A binder for this site has to cover exposed hydrophobic side chains while accommodating the charged groups and backbone polar atoms scattered among them. Burying nonpolar surface is generally favorable, but a polar group that loses its water needs a new partner. The target is a PfkB domain protein from Thermodesulfobacteriota, and the binder is a helical miniprotein of 75 residues.

Target sequence: MKQLFIAGIGEILFDVLADSEEIGGAPVNFAYHAGRLGADGAAISTLGDDDRGRRATYELMNRELCLSGVSIDPDHETGYVEARLDDQGVATYYFPDDIAWDHLKLNDTAMGFAAQVDAVCFGTLAQRSTESRKAIHTFLDTAPQALKVYDMNLRQNFYSKEIIAESIERADVLKLNDDEIKVIAPMLGLGSSERDMLKTLHDNFGLKCSVLTRGDKGSLIITEDNEIDHPGIEVKEISDTIGAGDSFTAAVTIGLLLGHSLKDISDHANRLAAHVCSCKGAMPAIPAKFKLIK

Starting binder: MFKKILKKFSKEEQEELMRYAQFLFGRESGDSEDVLAKHRKFIRLYKKYLTPKEREKFIEEVWDEQAKELRKKKR

Folding the sequences together gives this model.
């Protein structure tokens, strides 16, 4: 059995609704799904010294995530995003400033993980903070052996041309969705079709693998020598789309590390994402048939 | 309460659980392969012997002790 060590670096957060709080964060969802696929999954992040920090620990330990690379910050709250309804029931989302994920620290264990990890996934949101951006860059720069996966995950206006370009420059694998490629196209002077835009990104940044997801219309994956367009899998009853993209990224990452063909990677990732969409939450139970490492 | 939960484990298992707690949140460093191996063993014990309610209580108390230790070491 080949054991892989996969990390997600960035935010841990709670999605706060009127009646509930759900643990999440794209890097954490990614690491969870890597674990369900048979790898050792770890989070690298910062939590506050508060009730939410304790609850995050409980929730993520129950999901079997390694938290040894997570630090506790006694001066900042555990991250959250709050949904607020106006008088007409329309949700707006509040992202607080100066939260624990804005003060990402690389404890000694996290630095040790950088030297050993087979892949690491990072996103954009935590990089809104110069401190956390620097920590993420340090981790990536200290991990020359690792497959570096940039899963863009744009939120509101917490990005810039500089953040995105520097992130792609450090990446081996780029993943973004059809909405995101439209946002960055004018920013980076990309072409007019989705395929041409993705190909331009792939070639200009010397990426090993570039992934465009399109929801129920599937995905496009490009490498130097190959390209696969998958039409998607119909989900009869969608329950929750949160985490489907993160599961897709985990599947692609592990498939690449195992040397699977693009066809097999694409088929498996689309099937996994469809399963996640049919379940509640970002981190549902994953049937053993999806495992890549046994 | 915490000590009652620990009594469900052998002495050897208790020592391993407490040693893993030292690695949680980067309180002590270790070789990555060793940390991951201890993590896998911790998860096996944690899920095999503890009910969901006991897991919540265990994490709460481990967290509180580690947070207190981190504040002391900051000075």

Every structure and outcome here is a computational prediction, with no binding measured. Each variant is made from, and compared with, the baseline, meaning the best design so far. All mutations are in the binder.

## Variant 1: W63F

W63F is predicted to tighten the binder's hold on the target. Trp63, in the binder's fourth helix, lies against the target's Leu47, Asp49, Gly53, Arg54, Thr57 and Ile72. Phenylalanine gives up Leu47 and Thr57 but keeps the rest. Lost contacts cannot explain a gain, though the smaller ring may sit more comfortably between the target's helix and strand. W63F enters the baseline.

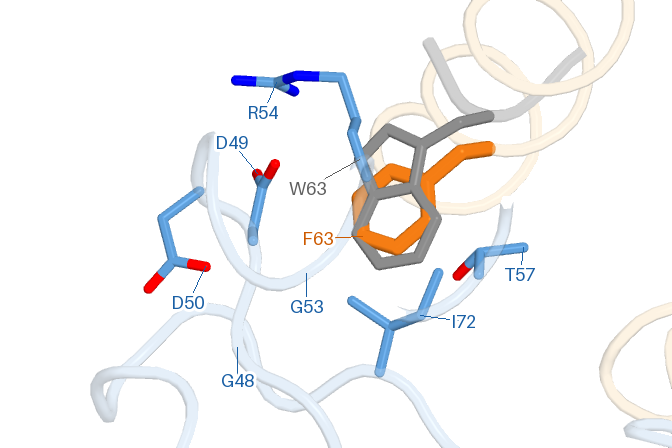
W63F near target Asp49, Gly53, Arg54 and Ile72, with the old side chain gray, the new one orange and target residues blue. Each close-up shows one of several predicted models, with close polar atoms joined by dashes; a bond that most other predictions lack is treated as absent in the text.

## Variant 2: F25Y

F25Y is a predicted regression from the baseline. Phe25, in a binder loop, covers the target's Thr57, Val70 and Ile72. Tyrosine keeps these contacts and adds a hydrogen bond to Thr57, but the backbone hydrogen bond to target Asn107 disappears. The new bond probably fails to repay the cost of placing a hydroxyl in largely nonpolar surroundings. Phe25 stays.

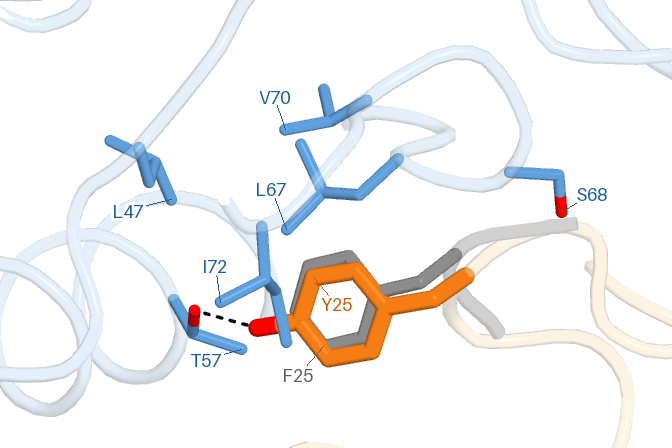
F25Y beside target Thr57, Val70 and Ile72.

## Variant 3: S32V/F63R

S32V/F63R produces looser predicted binding than the baseline. In the binder's third helix, Val32 reaches target Phe5 but cannot make serine's hydrogen bond to the backbone of target Gly112. Arg63 hydrogen-bonds to target Thr57, abandons Asp49 and Gly53, and brings positive charge beside Arg54. Binder Phe25 also loses its contacts with target Val70, Ile72 and Asn107. Either mutation could be responsible, and neither is kept.

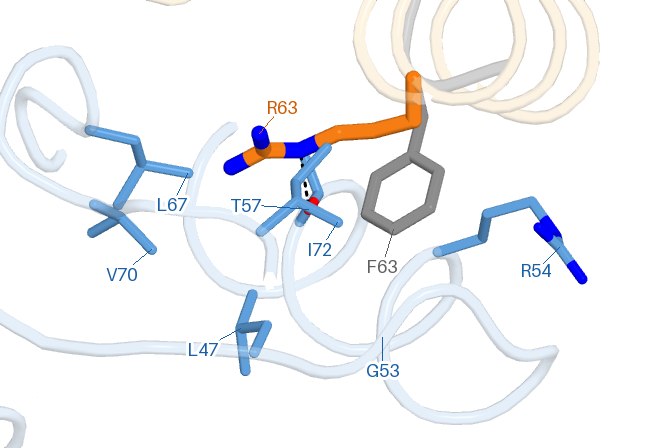
F63R near target Arg54, Thr57 and Ile72.

## Variant 4: R40N/I43Y

For R40N/I43Y, modelled binding deteriorates. In the third helix, Arg40 forms a salt bridge with target Asp40, which the shorter, neutral asparagine only grazes. Tyr43 keeps isoleucine's contacts with target Met61 and Glu64 and hydrogen-bonds to the backbone of Asn62. Meanwhile, binder Lys47 loses its own bond to that backbone and its salt bridge with Glu64. The broken ion pairs plausibly outweigh the new bond, and the baseline stands.

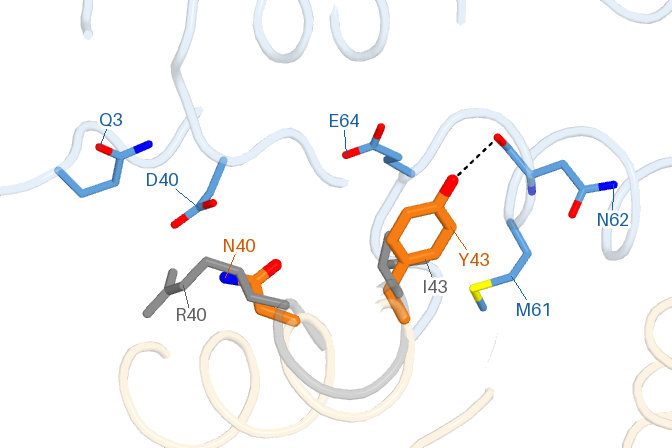
R40N/I43Y near target Asp40, Met61, Asn62 and Glu64.

## Variant 5: G26S/I59K

G26S/I59K leaves the predicted hold far looser. The model cannot place this variant reliably, so only the original contacts offer clues. Gly26, in the loop, makes a backbone hydrogen bond with target Ser68 and may need a conformation that serine adopts poorly. Ile59, in the fourth helix, lies against target Thr57, Tyr58 and Met61, where lysine could bury an unpaired charge. Both explanations remain possible, and both mutations are discarded.

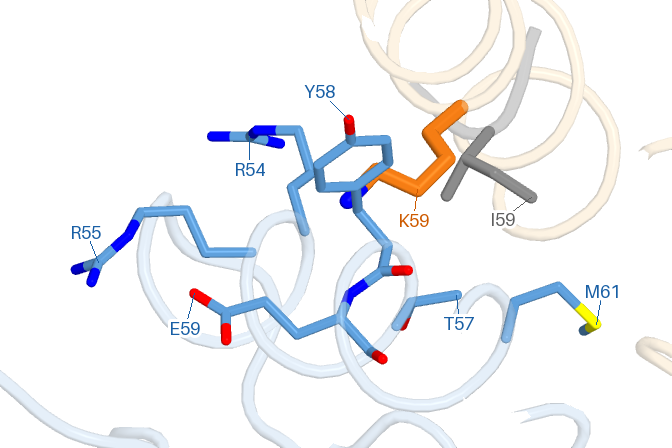
I59K, laid onto the earlier design's pose, near target Thr57, Tyr58 and Met61.

## Variant 6: I59A/A67V

I59A/A67V is a predicted improvement on the baseline. Ala59 still touches target Thr57 and Tyr58 but releases Met61, which binder Phe58 now contacts. Further along the helix, Val67 rests against target Asp49 and Ile72, which alanine scarcely reached. Binder Phe25 gains a backbone hydrogen bond with target Leu67, although the Ile43 contact with target Met61 and the Lys74 salt bridge with target Asp75 lapse. Redistributing bulk may seat the helix better, but neither mutation can be credited alone. Both are carried forward.

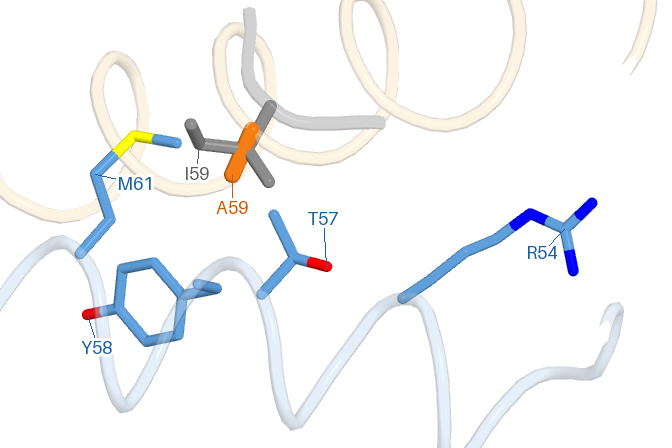
I59A beside target Thr57, Tyr58 and Met61.

## Variant 7: F63M

F63M produces predicted binding about equivalent to the baseline. Methionine retains the contacts with target Gly53, Arg54 and Ile72 while losing Asp49. Elsewhere, binder Val67 leaves target Ile72 and binder Lys74 regains target Asp75. A flexible nonpolar chain of similar size apparently serves here, so aromaticity seems dispensable. With no gain, Phe63 remains.

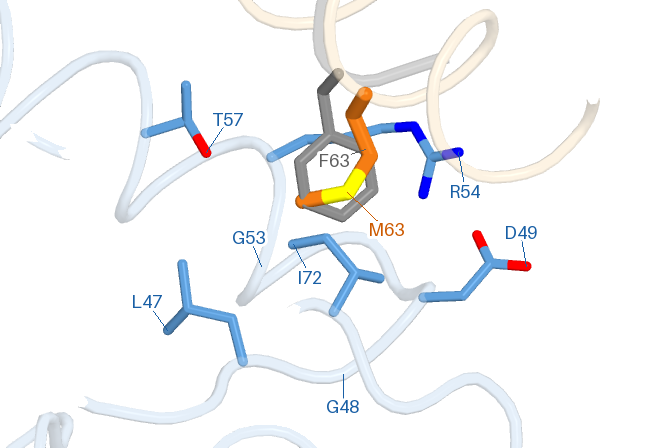
F63M near target Gly53, Arg54 and Ile72.

## Variant 8: K47N/E56I

With K47N/E56I, binding probably weakens. Lys47, late in the third helix, bonds to the backbone of target Asn62 and pairs with Glu64, whereas asparagine offers only a neutral hydrogen bond to Glu64. Ile56 touches target Tyr58 as glutamate did. New salt bridges to target Arg54 and Asp75 do not rescue the variant, which also loses the bond from binder Phe25 to target Asn107. The missing lysine is a likely but unproven cause. The baseline is retained.

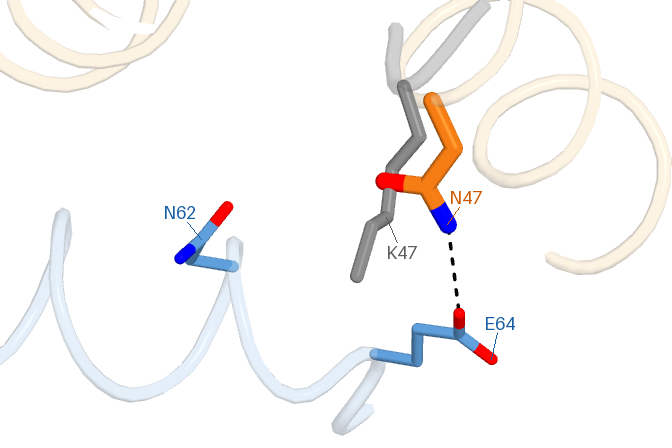
K47N beside target Asn62 and Glu64.

## Variant 9: S32T/R55I

S32T/R55I leaves the computed hold tighter. Thr32 preserves the hydrogen bond to the backbone of target Gly112 and the contacts with Phe113 and Gln116, and adds Phe5. It thus combines valine's reach with serine's hydroxyl. In the fourth helix, Ile55 stays against target Tyr58 but forfeits arginine's hydrogen bond to Asn62. A nonpolar neighbor may suit that exposed ring, so the gain could come from either position. Both mutations join the baseline.

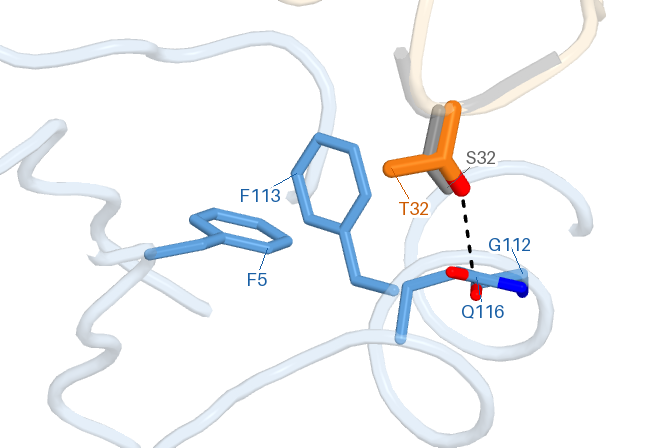
S32T among target Phe5, Gly112, Phe113 and Gln116.

## Variant 10: Y20A/K47H

Y20A/K47H is predicted to fall behind the baseline. Tyr20, in the second helix, only brushes target Met61, and alanine makes no lasting contact. His47 hydrogen-bonds to target Glu64 but loses the salt bridge and the bond to the Asn62 backbone. Shorter and mostly uncharged, histidine seems to share asparagine's shortcoming, although removing Tyr20 could also disturb the binder's fold. Neither mutation is adopted.

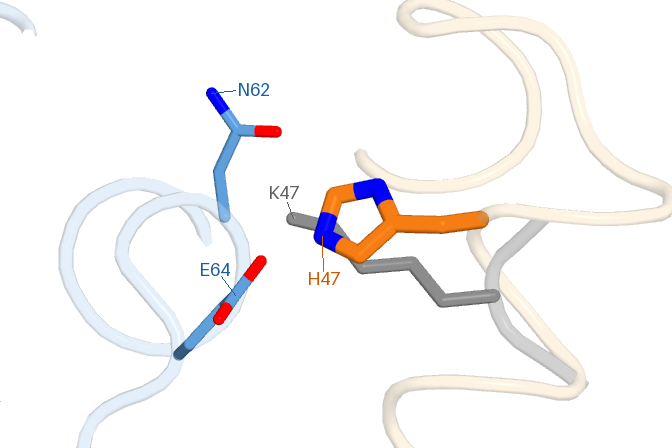
K47H beside target Asn62 and Glu64.

## Variant 11: E60K/Q66N

E60K/Q66N produces essentially the same predicted binding as the baseline. Position 60 hardly reaches target Arg54 with either charge, and Asn66 touches target Ile72 just as glutamine does. Both positions appear peripheral to the fourth helix's binding face. The baseline is unchanged.

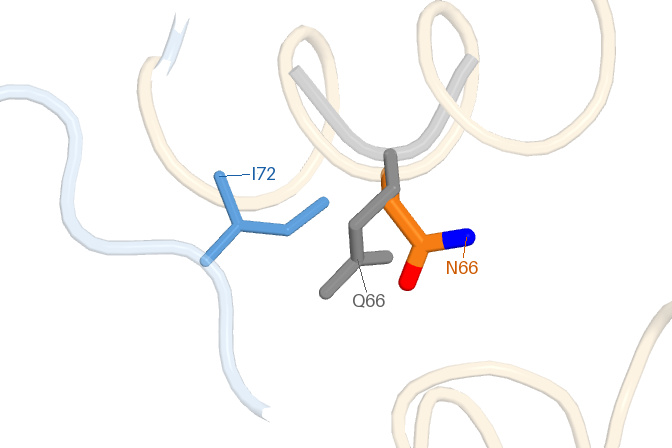
Q66N beside target Ile72.

## Variant 12: V62I/L70Q

For V62I/L70Q, binding probably persists unchanged. Val62 has no stable contact with the target, and isoleucine only just reaches Met61. Gln70 exchanges leucine's nonpolar contact with target Ile72 for a hydrogen bond to that residue's backbone. Near the end of the fourth helix, this may be an even trade. Neither mutation is carried forward.

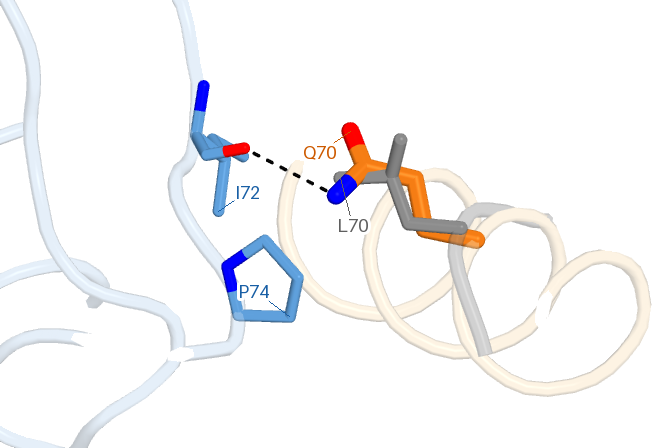
L70Q near target Ile72 and Pro74.

## Variant 13: F63N/R71G

F63N/R71G loosens the predicted hold. Asn63 hydrogen-bonds to target Thr57 and still touches Arg54, but leaves Asp49, Gly53 and Ile72. Gly71 removes the salt bridge to target Asp49 and may destabilize the fourth helix. The effects cannot be separated, but as with arginine at position 63, a bond to Thr57 does not save the variant. The baseline stands.

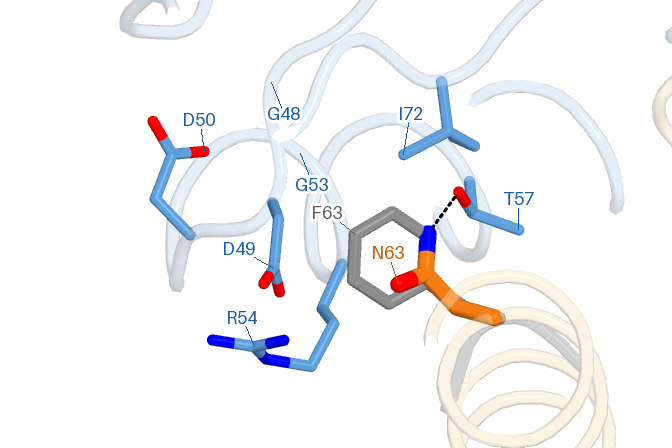
F63N near target Gly53, Arg54, Thr57 and Ile72.

## Variant 14: A37E

A37E brings no appreciable predicted change from the baseline. Neither alanine nor glutamate at this third-helix position makes a persistent contact with the target, so the added charge presumably remains in water. Ala37 is kept.

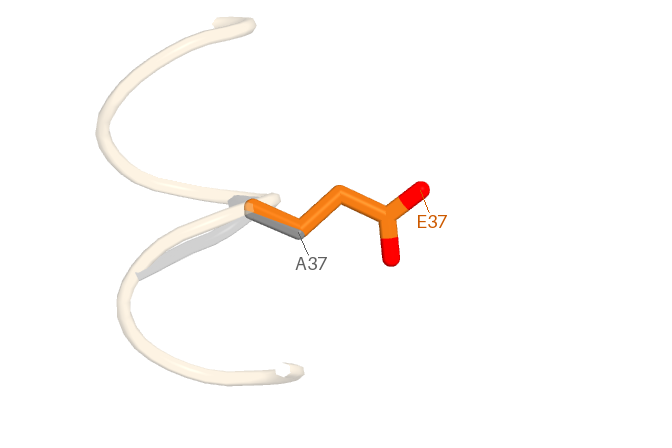
A37E, with no target residue close enough to be drawn.

## Variant 15: Y46F/E60K

Y46F/E60K produces equivalent modelled binding. In this baseline, Tyr46 of the third helix has no lasting target contact, and phenylalanine adds none. Lys60 now lies against target Arg54, bringing like charges together, while binder Leu24 and Ile55 gain contacts with target Met61. These effects may cancel or simply be small. Neither mutation is kept.

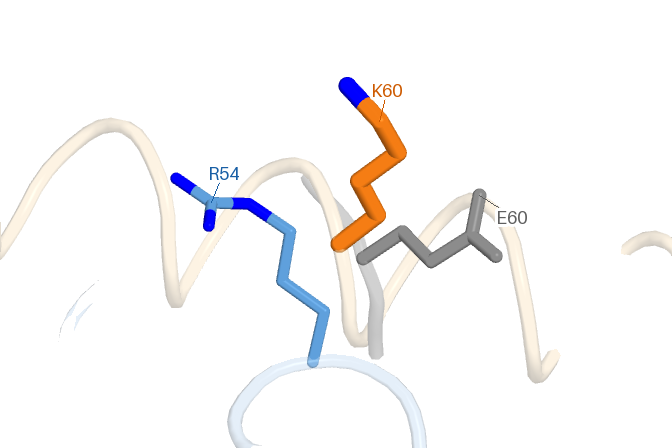
E60K beside target Arg54.

## The final design

The best design overall is variant 9, which carries S32T/R55I/I59A/F63 in place of Trp63 and A67V. It has a confidently modelled interface and is predicted to bind far better than the starting binder.

Final binder: MFKKILKKFSKEEQEELMRYAQFLFGRESGDTEDVLAKHRKFIRLYKKYLTPKEIEKFAEEVFDEQVKELRKKKR

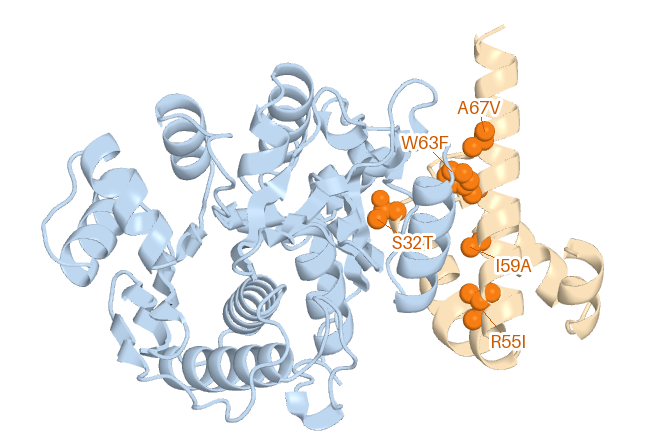
The final complex, with the target pale blue, the binder pale orange and side chains that differ from the start as orange spheres.

The predictions favor nonpolar side chains of well-matched size around the target's Thr57, Val70 and Ile72: phenylalanine at binder position 25, and phenylalanine or methionine at 63. Alanine at 59 with valine at 67 is favored as a pair. So is threonine at 32, bonding to the target's Gly112 backbone while touching Phe5, with isoleucine at 55 against target Tyr58.

Around this core, the favored designs keep binder Gly26 against the backbone of target Ser68, and long, positive side chains at 40, 47 and 71 opposite target Asp40, Glu64 and Asp49. The evidence for these comes only from paired mutations. Binder positions 37, 46, 60, 62, 66 and 70 tolerate the substitutions tried.

The predictions argue against tyrosine at 25, tryptophan at 63, and above all the combination of serine at 26 with lysine at 59. They also suggest avoiding strongly polar side chains at 63, and trading the flanking salt bridges for neutral hydrogen bonds.